# Tuning a minibinder against an archaeal CopG family regulator

The target is a CopG family transcriptional regulator from Archaea, possibly just one domain of it, and the binder is a 69-residue miniprotein. All structures and binding effects here are computed, not measured.

Target sequence: MGSEEDKMVRVPKEMYLAIYEIIKEYPHYGWKGPSEFVRDAIRRYVKEIKERELILKKAMGYMPQKIESILRNFMDEEDAREMAQKIEEIDEEDAEEYVARVVEILQDKLGPTLAELLARRLLEGEL

Starting binder: SPLEKLSDKNMRILVRIVKGMSAAQLRSYGYRLRRLPNNVYAVEKHIAGSDDPDAYVPRVLIDGDKYMQ

The binder's first helix lies against the target's F74, L114 and L118, while its strands cover T113, E116 and L117. Its opening loop touches P112 and T113, and its second helix reaches R120 and E124. Throughout, residues numbered 70 or higher belong to the target and the rest to the binder. Each mutant is built from and compared with the reference, the best design so far.

## E to G at position 4

How does E to G at position 4 affect the predicted favourability of binding?

Result: It drops sharply. E4, in the opening loop, rests against the target's P112 and T113 and hydrogen-bonds to T113, including its backbone. Glycine has no side chain to do this, and the mutant cannot be placed with confidence. The glutamate may be an anchor.

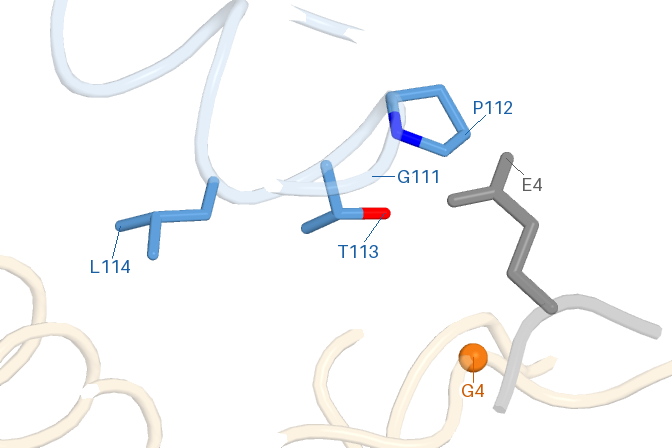
E to G at position 4 near the target's P112 and T113, with the old side chain gray, the new one orange and target residues blue. Dashes in these pictures mark polar contacts in a single prediction; the text counts only contacts that most of the models share.

## L to R at position 6, K to R at position 9, R to I at position 27

Do these mutations leave the binder better or worse than the reference?

Result: Predicted binding is far worse. Binder L6 grazes the target's L110 and L114, K9 brushes N73 and F74, and R27 has no lasting contact. The mutant has no reliable pose. A charge beside those leucines could be costly, but no mutation is isolated.

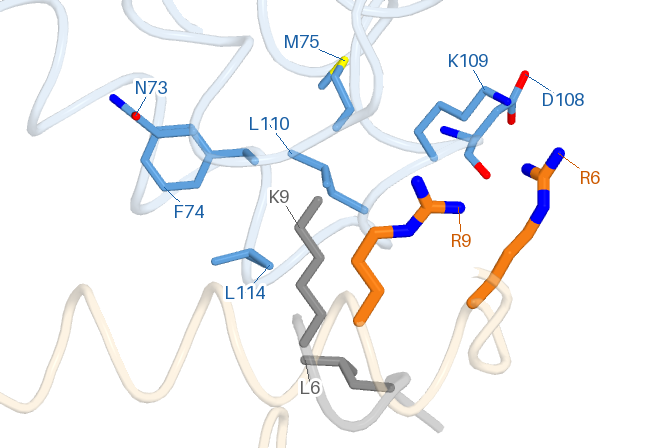
Arginines at positions 6 and 9, overlaid on the earlier pose near the target's N73, F74, L110 and L114.

## E to W at position 4

Does binding rise after E to W at position 4?

Result: No, it is predicted to fall steeply, and the pose becomes uncertain. Tryptophan offers ample packing surface but cannot accept hydrogen bonds as a carboxylate does. With both tiny and large replacements faring badly, the target's T113 seems to favor glutamate's chemistry.

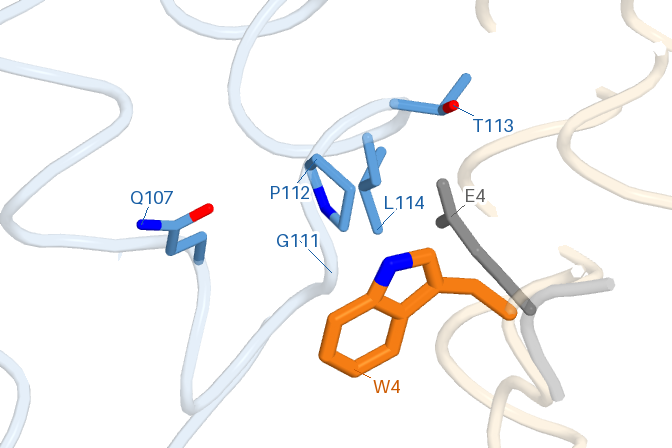
E to W at position 4 beside the target's G111, P112 and T113.

## N to S at position 10, A to R at position 24, Y to R at position 29

What would you expect from this mutant against the target?

Result: Expect much weaker binding, with no dependable pose. In the reference, N10 hydrogen-bonds to the target's K109 backbone and touches L114, Y29 leans on R120 and bonds to E124, and A24 has no steady partner. Serine may be too short, or the arginines may be repelled by R120.

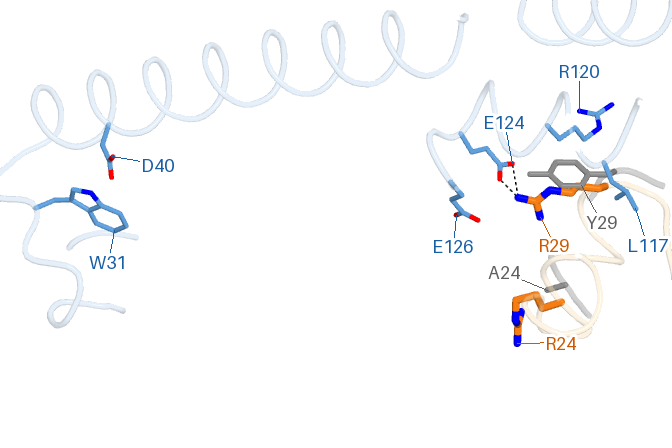
Arginines at positions 24 and 29 with the target's L117, R120 and E124.

## G to M at position 20, L to F at position 26, Y to D at position 31

How is the favourability of binding affected by these mutations?

Result: It goes far down in the prediction, leaving the pose unresolved. Binder G20 and L26 only skim the target's R121 and L117, respectively. Y31, on the first strand, covers T113, E116 and L117 and hydrogen-bonds to E116. Aspartate would remove the ring and put like charges together, a plausible but unisolated cause.

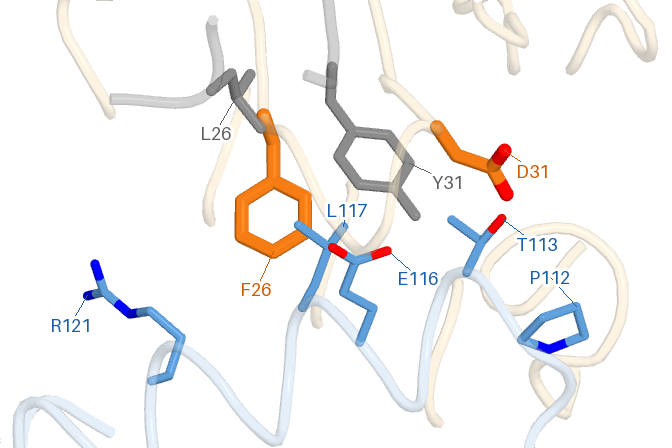
Y to D at position 31 and L to F at position 26, overlaid on the earlier pose near the target's E116 and L117.

## I to G at position 13

Is the binder better or worse with I to G at position 13?

Result: Better, by prediction, so this mutant becomes the reference. I13, in the first helix, presses against the target's F74 and L114, whereas G13 hardly reaches them. Lost packing does not explain a gain, and glycine usually destabilizes helices. Perhaps removing bulk lets neighbouring residues settle more comfortably.

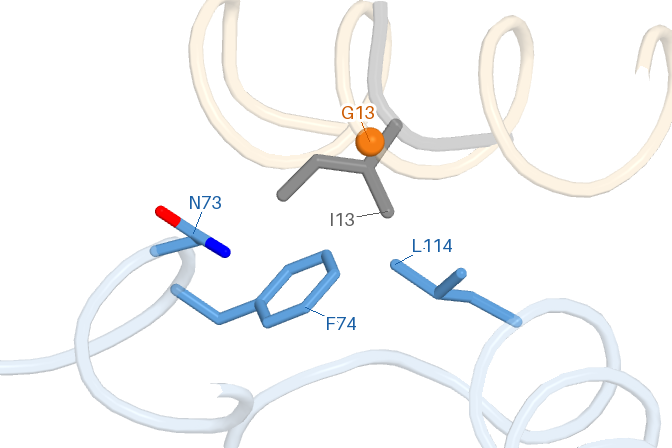
I to G at position 13 facing the target's F74 and L114.

## V to T at position 60

Does binding rise after V to T at position 60?

Result: No, predicted binding falls heavily. V60, on the third strand, sits against the target's T113. Threonine has a similar shape but trades a methyl for a hydroxyl, and no trustworthy pose emerges. This suggests a need for a nonpolar side chain, for the interface or the binder's own fold.

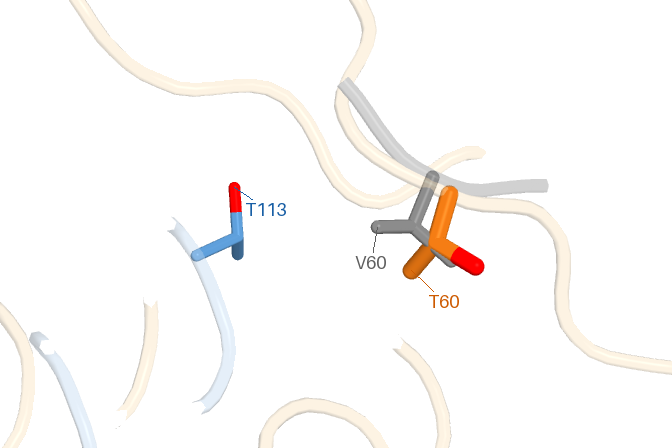
V to T at position 60, overlaid on the earlier pose beside the target's T113.

## K to L at position 45

What would you expect from K to L at position 45?

Result: Expect roughly unchanged binding. K45, on the second strand, forms a salt bridge with the target's E116, while leucine makes no persistent contact. The bridge apparently adds little, as is common when water competes for the charges. The reference keeps K45.

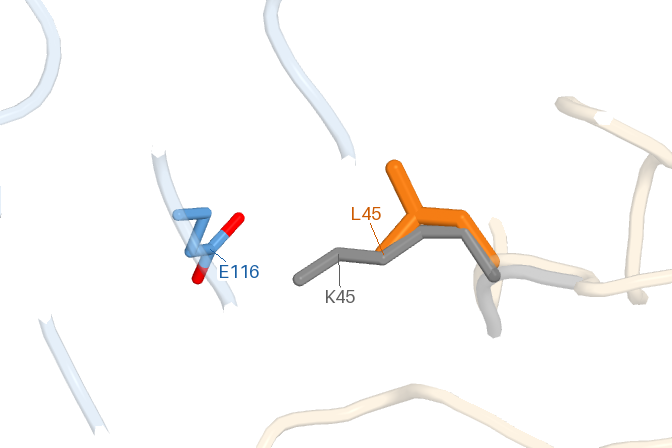
K to L at position 45 near the target's E116.

## I to V at position 17

How does I to V at position 17 affect the favourability of binding?

Result: It is essentially unaffected in the model. I17, in the first helix, meets the target's L117 and L118; the smaller valine meets F74, L114 and L117. Binder N10 shifts from L114 to L110, and K9 loses its packing against N73 and F74. Gains and losses may cancel, and I17 stays.

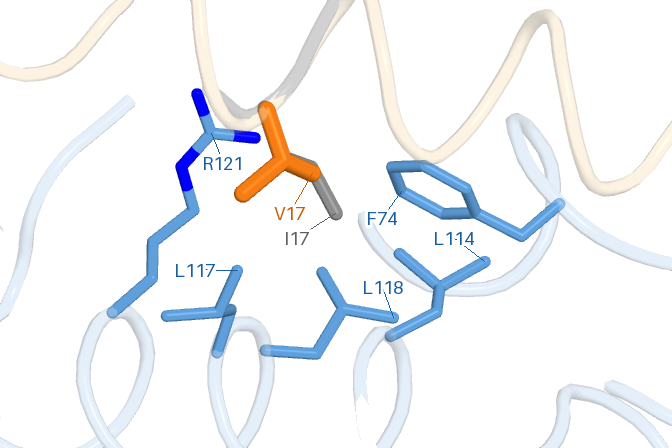
I to V at position 17 among the target's F74, L114, L117 and L118, with the old binder overlaid on the new pose.

## K to Y at position 9

Does K to Y at position 9 make the binder better or worse?

Result: Far worse, according to the prediction. In the reference, K9 lies along the target's N73 and F74. With tyrosine, the binder's placement is uncertain. A rigid ring may fit poorly where a slender, flexible lysine can adapt.

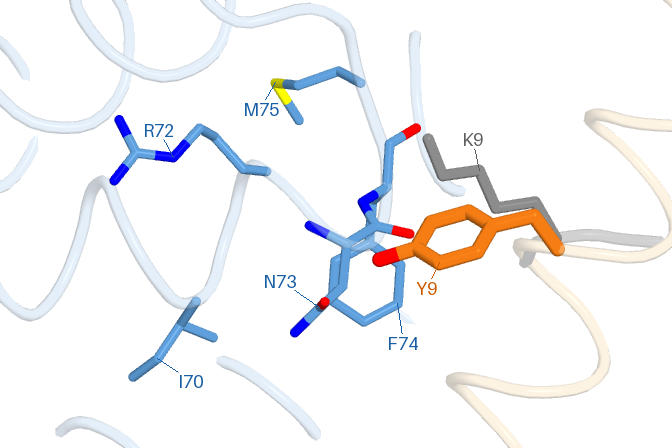
K to Y at position 9, overlaid on the earlier pose near the target's R72, N73 and F74.

## N to Q at position 10, I to K at position 47, V to I at position 60

Does binding rise after these mutations?

Result: Yes, predicted binding rises, and all three carry forward into the new reference. The longer Q10 keeps the hydrogen bond to the target's K109 backbone and touches L110 as well as L114. I60 still rests on T113, and loop position 47 has no steady contact either way. Elsewhere, binder L6 gains packing on L114, I17 reaches F74, and K9 bonds to the R72 backbone. The first helix seems better seated, though no single mutation can take the credit.

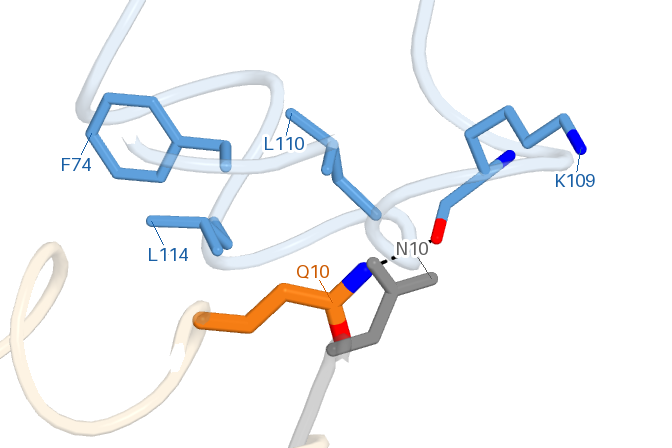
N to Q at position 10 beside the target's K109, L110 and L114.

## V to N at position 43

What would you expect from V to N at position 43?

Result: Expect much weaker binding, with the pose in doubt. V43, on the second strand, only grazes the target's T113 and L117, so contacts explain little. Asparagine is polar and suits strands less well than valine, and may unsettle the binder's sheet.

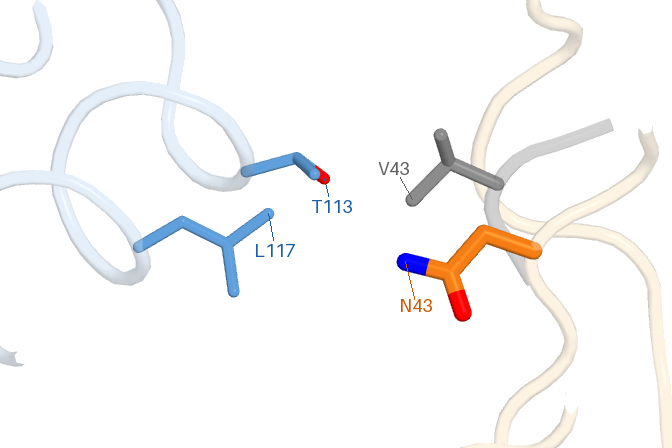
V to N at position 43, overlaid on the earlier pose near the target's T113 and L117.

## E to V at position 4, L to M at position 14, R to M at position 59

How is the favourability of binding affected here?

Result: It is computed to drop sharply. Binder M14 extends leucine's contact with the target's L114 to T113 and L117, and M59 touches T113 as arginine does. V4, however, loses the hydrogen bonds to T113 and only brushes G111 and P112. Given the earlier position 4 mutants, that loss is the likeliest cause.

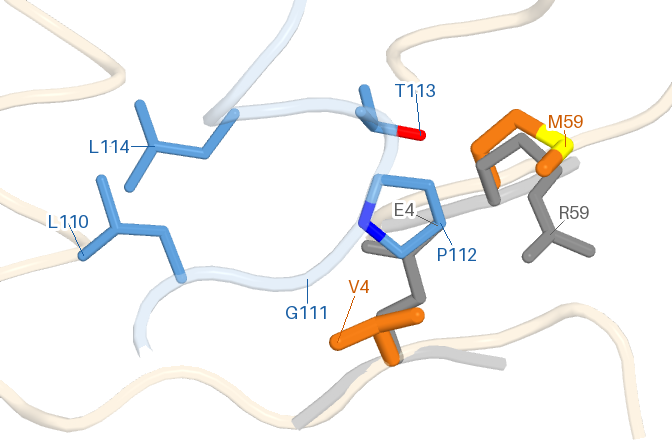
E to V at position 4 and R to M at position 59 around the target's P112 and T113.

## Y to K at position 29

Does Y to K at position 29 leave the binder better or worse?

Result: Worse, in the prediction. On the second helix, K29 still touches the target's R120 and replaces tyrosine's hydrogen bond to E124 with a salt bridge. But binder I17 and M21 lose L117, and Q25 loses its bond to E124. The ring may help position this whole region.

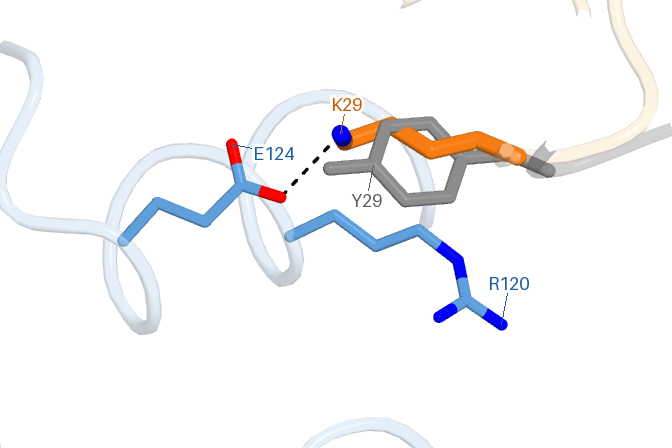
Y to K at position 29 with the target's R120 and E124.

## K to L at position 9, Q to A at position 10, L to R at position 26

Does binding rise after these mutations?

Result: No, it is predicted to fall a long way, with no convincing pose. Binder K9 hydrogen-bonds to the target's R72 and M75 backbones, and Q10 to that of K109. Leucine and alanine side chains cannot replace these bonds, while R26 could bring charge near L117. Any of these might contribute.

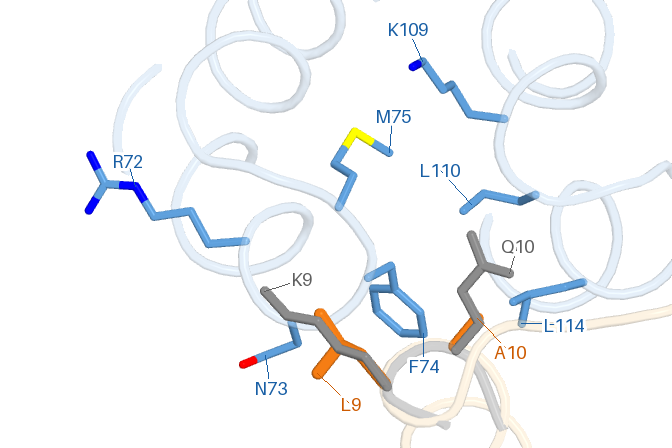
K to L at position 9 and Q to A at position 10, overlaid on the earlier pose near the target's R72, M75 and K109.

## L to F at position 6, V to I at position 18, Y to W at position 31

What would you expect from this combination?

Result: Expect much weaker binding. Binder F6 keeps contact with the target's L114, and position 18 still skims L117. W31 covers T113, E116 and L117 but lacks tyrosine's hydrogen bond to E116. Q10 also loses L114 and M21 loses L117, hinting that the added bulk displaces neighbours.

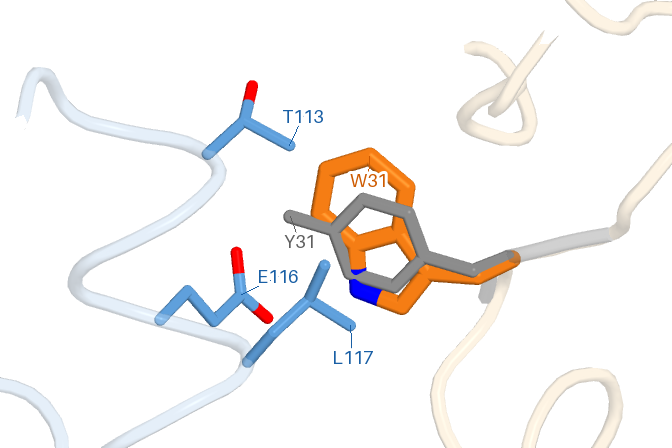
Y to W at position 31 against the target's T113, E116 and L117, with the old binder overlaid on the new pose.

## K to R at position 9, L to K at position 14, V to I at position 18

How do these mutations affect the favourability of binding?

Result: Its predicted value plunges, and the binder cannot be reliably placed. K14 would put a charge where leucine meets the target's nonpolar L114. R9 may not reproduce lysine's backbone bonds, and V18 has little contact to lose. Their effects cannot be separated.

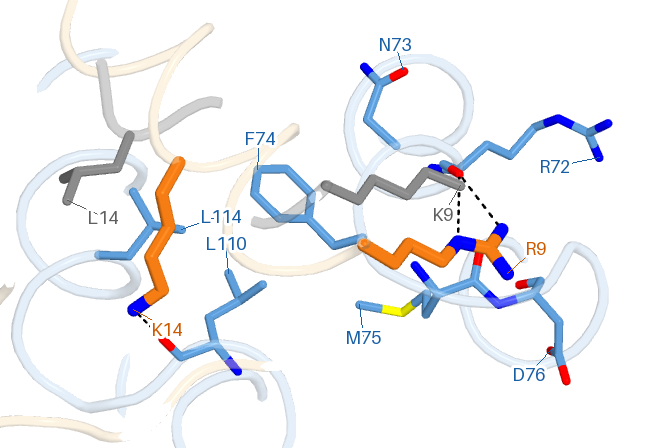
K to R at position 9 and L to K at position 14 near the target's R72, M75 and L114.

## V to R at position 40, V to I at position 43, R to V at position 59

Is this mutant better or worse than the reference?

Result: Neither; predicted binding looks about equal, so the reference stands. Binder position 40 has no steady contact before or after. I43 still grazes the target's T113, though no longer L117, and V59 rests on T113 as arginine does. Unlike asparagine, isoleucine keeps position 43 nonpolar and strand-friendly, which may explain the tolerance.

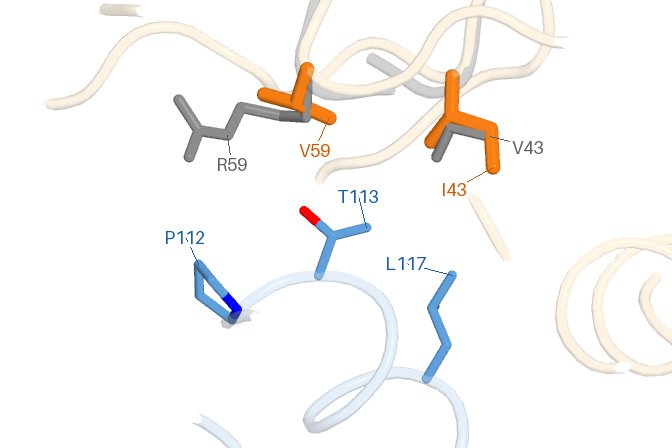
R to V at position 59 and V to I at position 43 near the target's T113 and L117.

## E to M at position 4, L to F at position 6, Q to N at position 10

Does binding rise after these mutations?

Result: No, modelled binding falls steeply and the pose is uncertain. Methionine lacks the carboxylate that binder E4 offers the target's T113, F6 adds bulk beside L114, and N10 has less reach toward L110. Earlier references carry N10, so suspicion falls more on the other two.

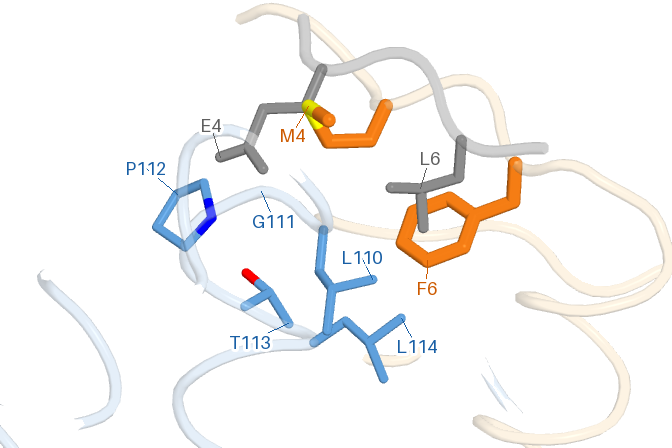
E to M at position 4 and L to F at position 6 near the target's P112, T113 and L114.

## The best design

The best design carries I to G at position 13, N to Q at position 10, I to K at position 47 and V to I at position 60. It is predicted to bind far better than the start, with a confidently modelled interface.

Final sequence: SPLEKLSDKQMRGLVRIVKGMSAAQLRSYGYRLRRLPNNVYAVEKHKAGSDDPDAYVPRILIDGDKYMQ

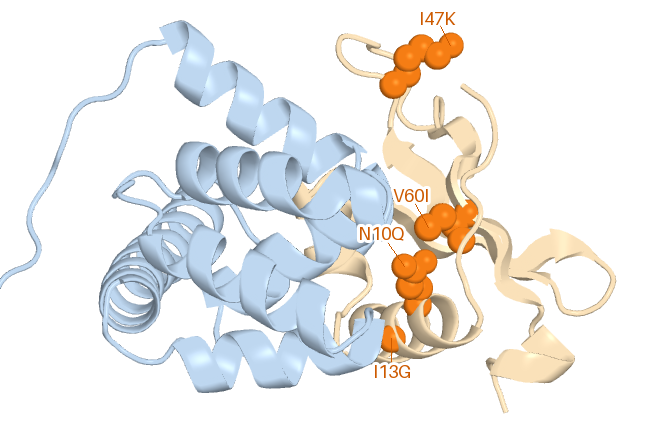
The final complex, with the target pale blue, the binder pale orange and side chains that differ from the start as orange spheres.

## What this target wants from a binder

The predictions favor a nonpolar centre ringed by hydrogen bonds. Binder L6, L14, I17 and M21 cover the target's patch of F74, L114, L117 and L118, with glycine preferred to isoleucine at position 13. Around them, the favored residues are glutamate at 4 for T113, lysine at 9 for the R72 and M75 backbones, an amide at 10 for the K109 backbone, and tyrosines at 29 and 31 for E124 and E116. The evidence at 10 and 31 comes only from combined mutations.

On the strands, the models favor valine or isoleucine at 43 and 60, while the charges at 45 and 59 look dispensable. They argue against replacing E4, putting a ring at 9, making 43 or 60 polar, or trading Y29 for a salt bridge.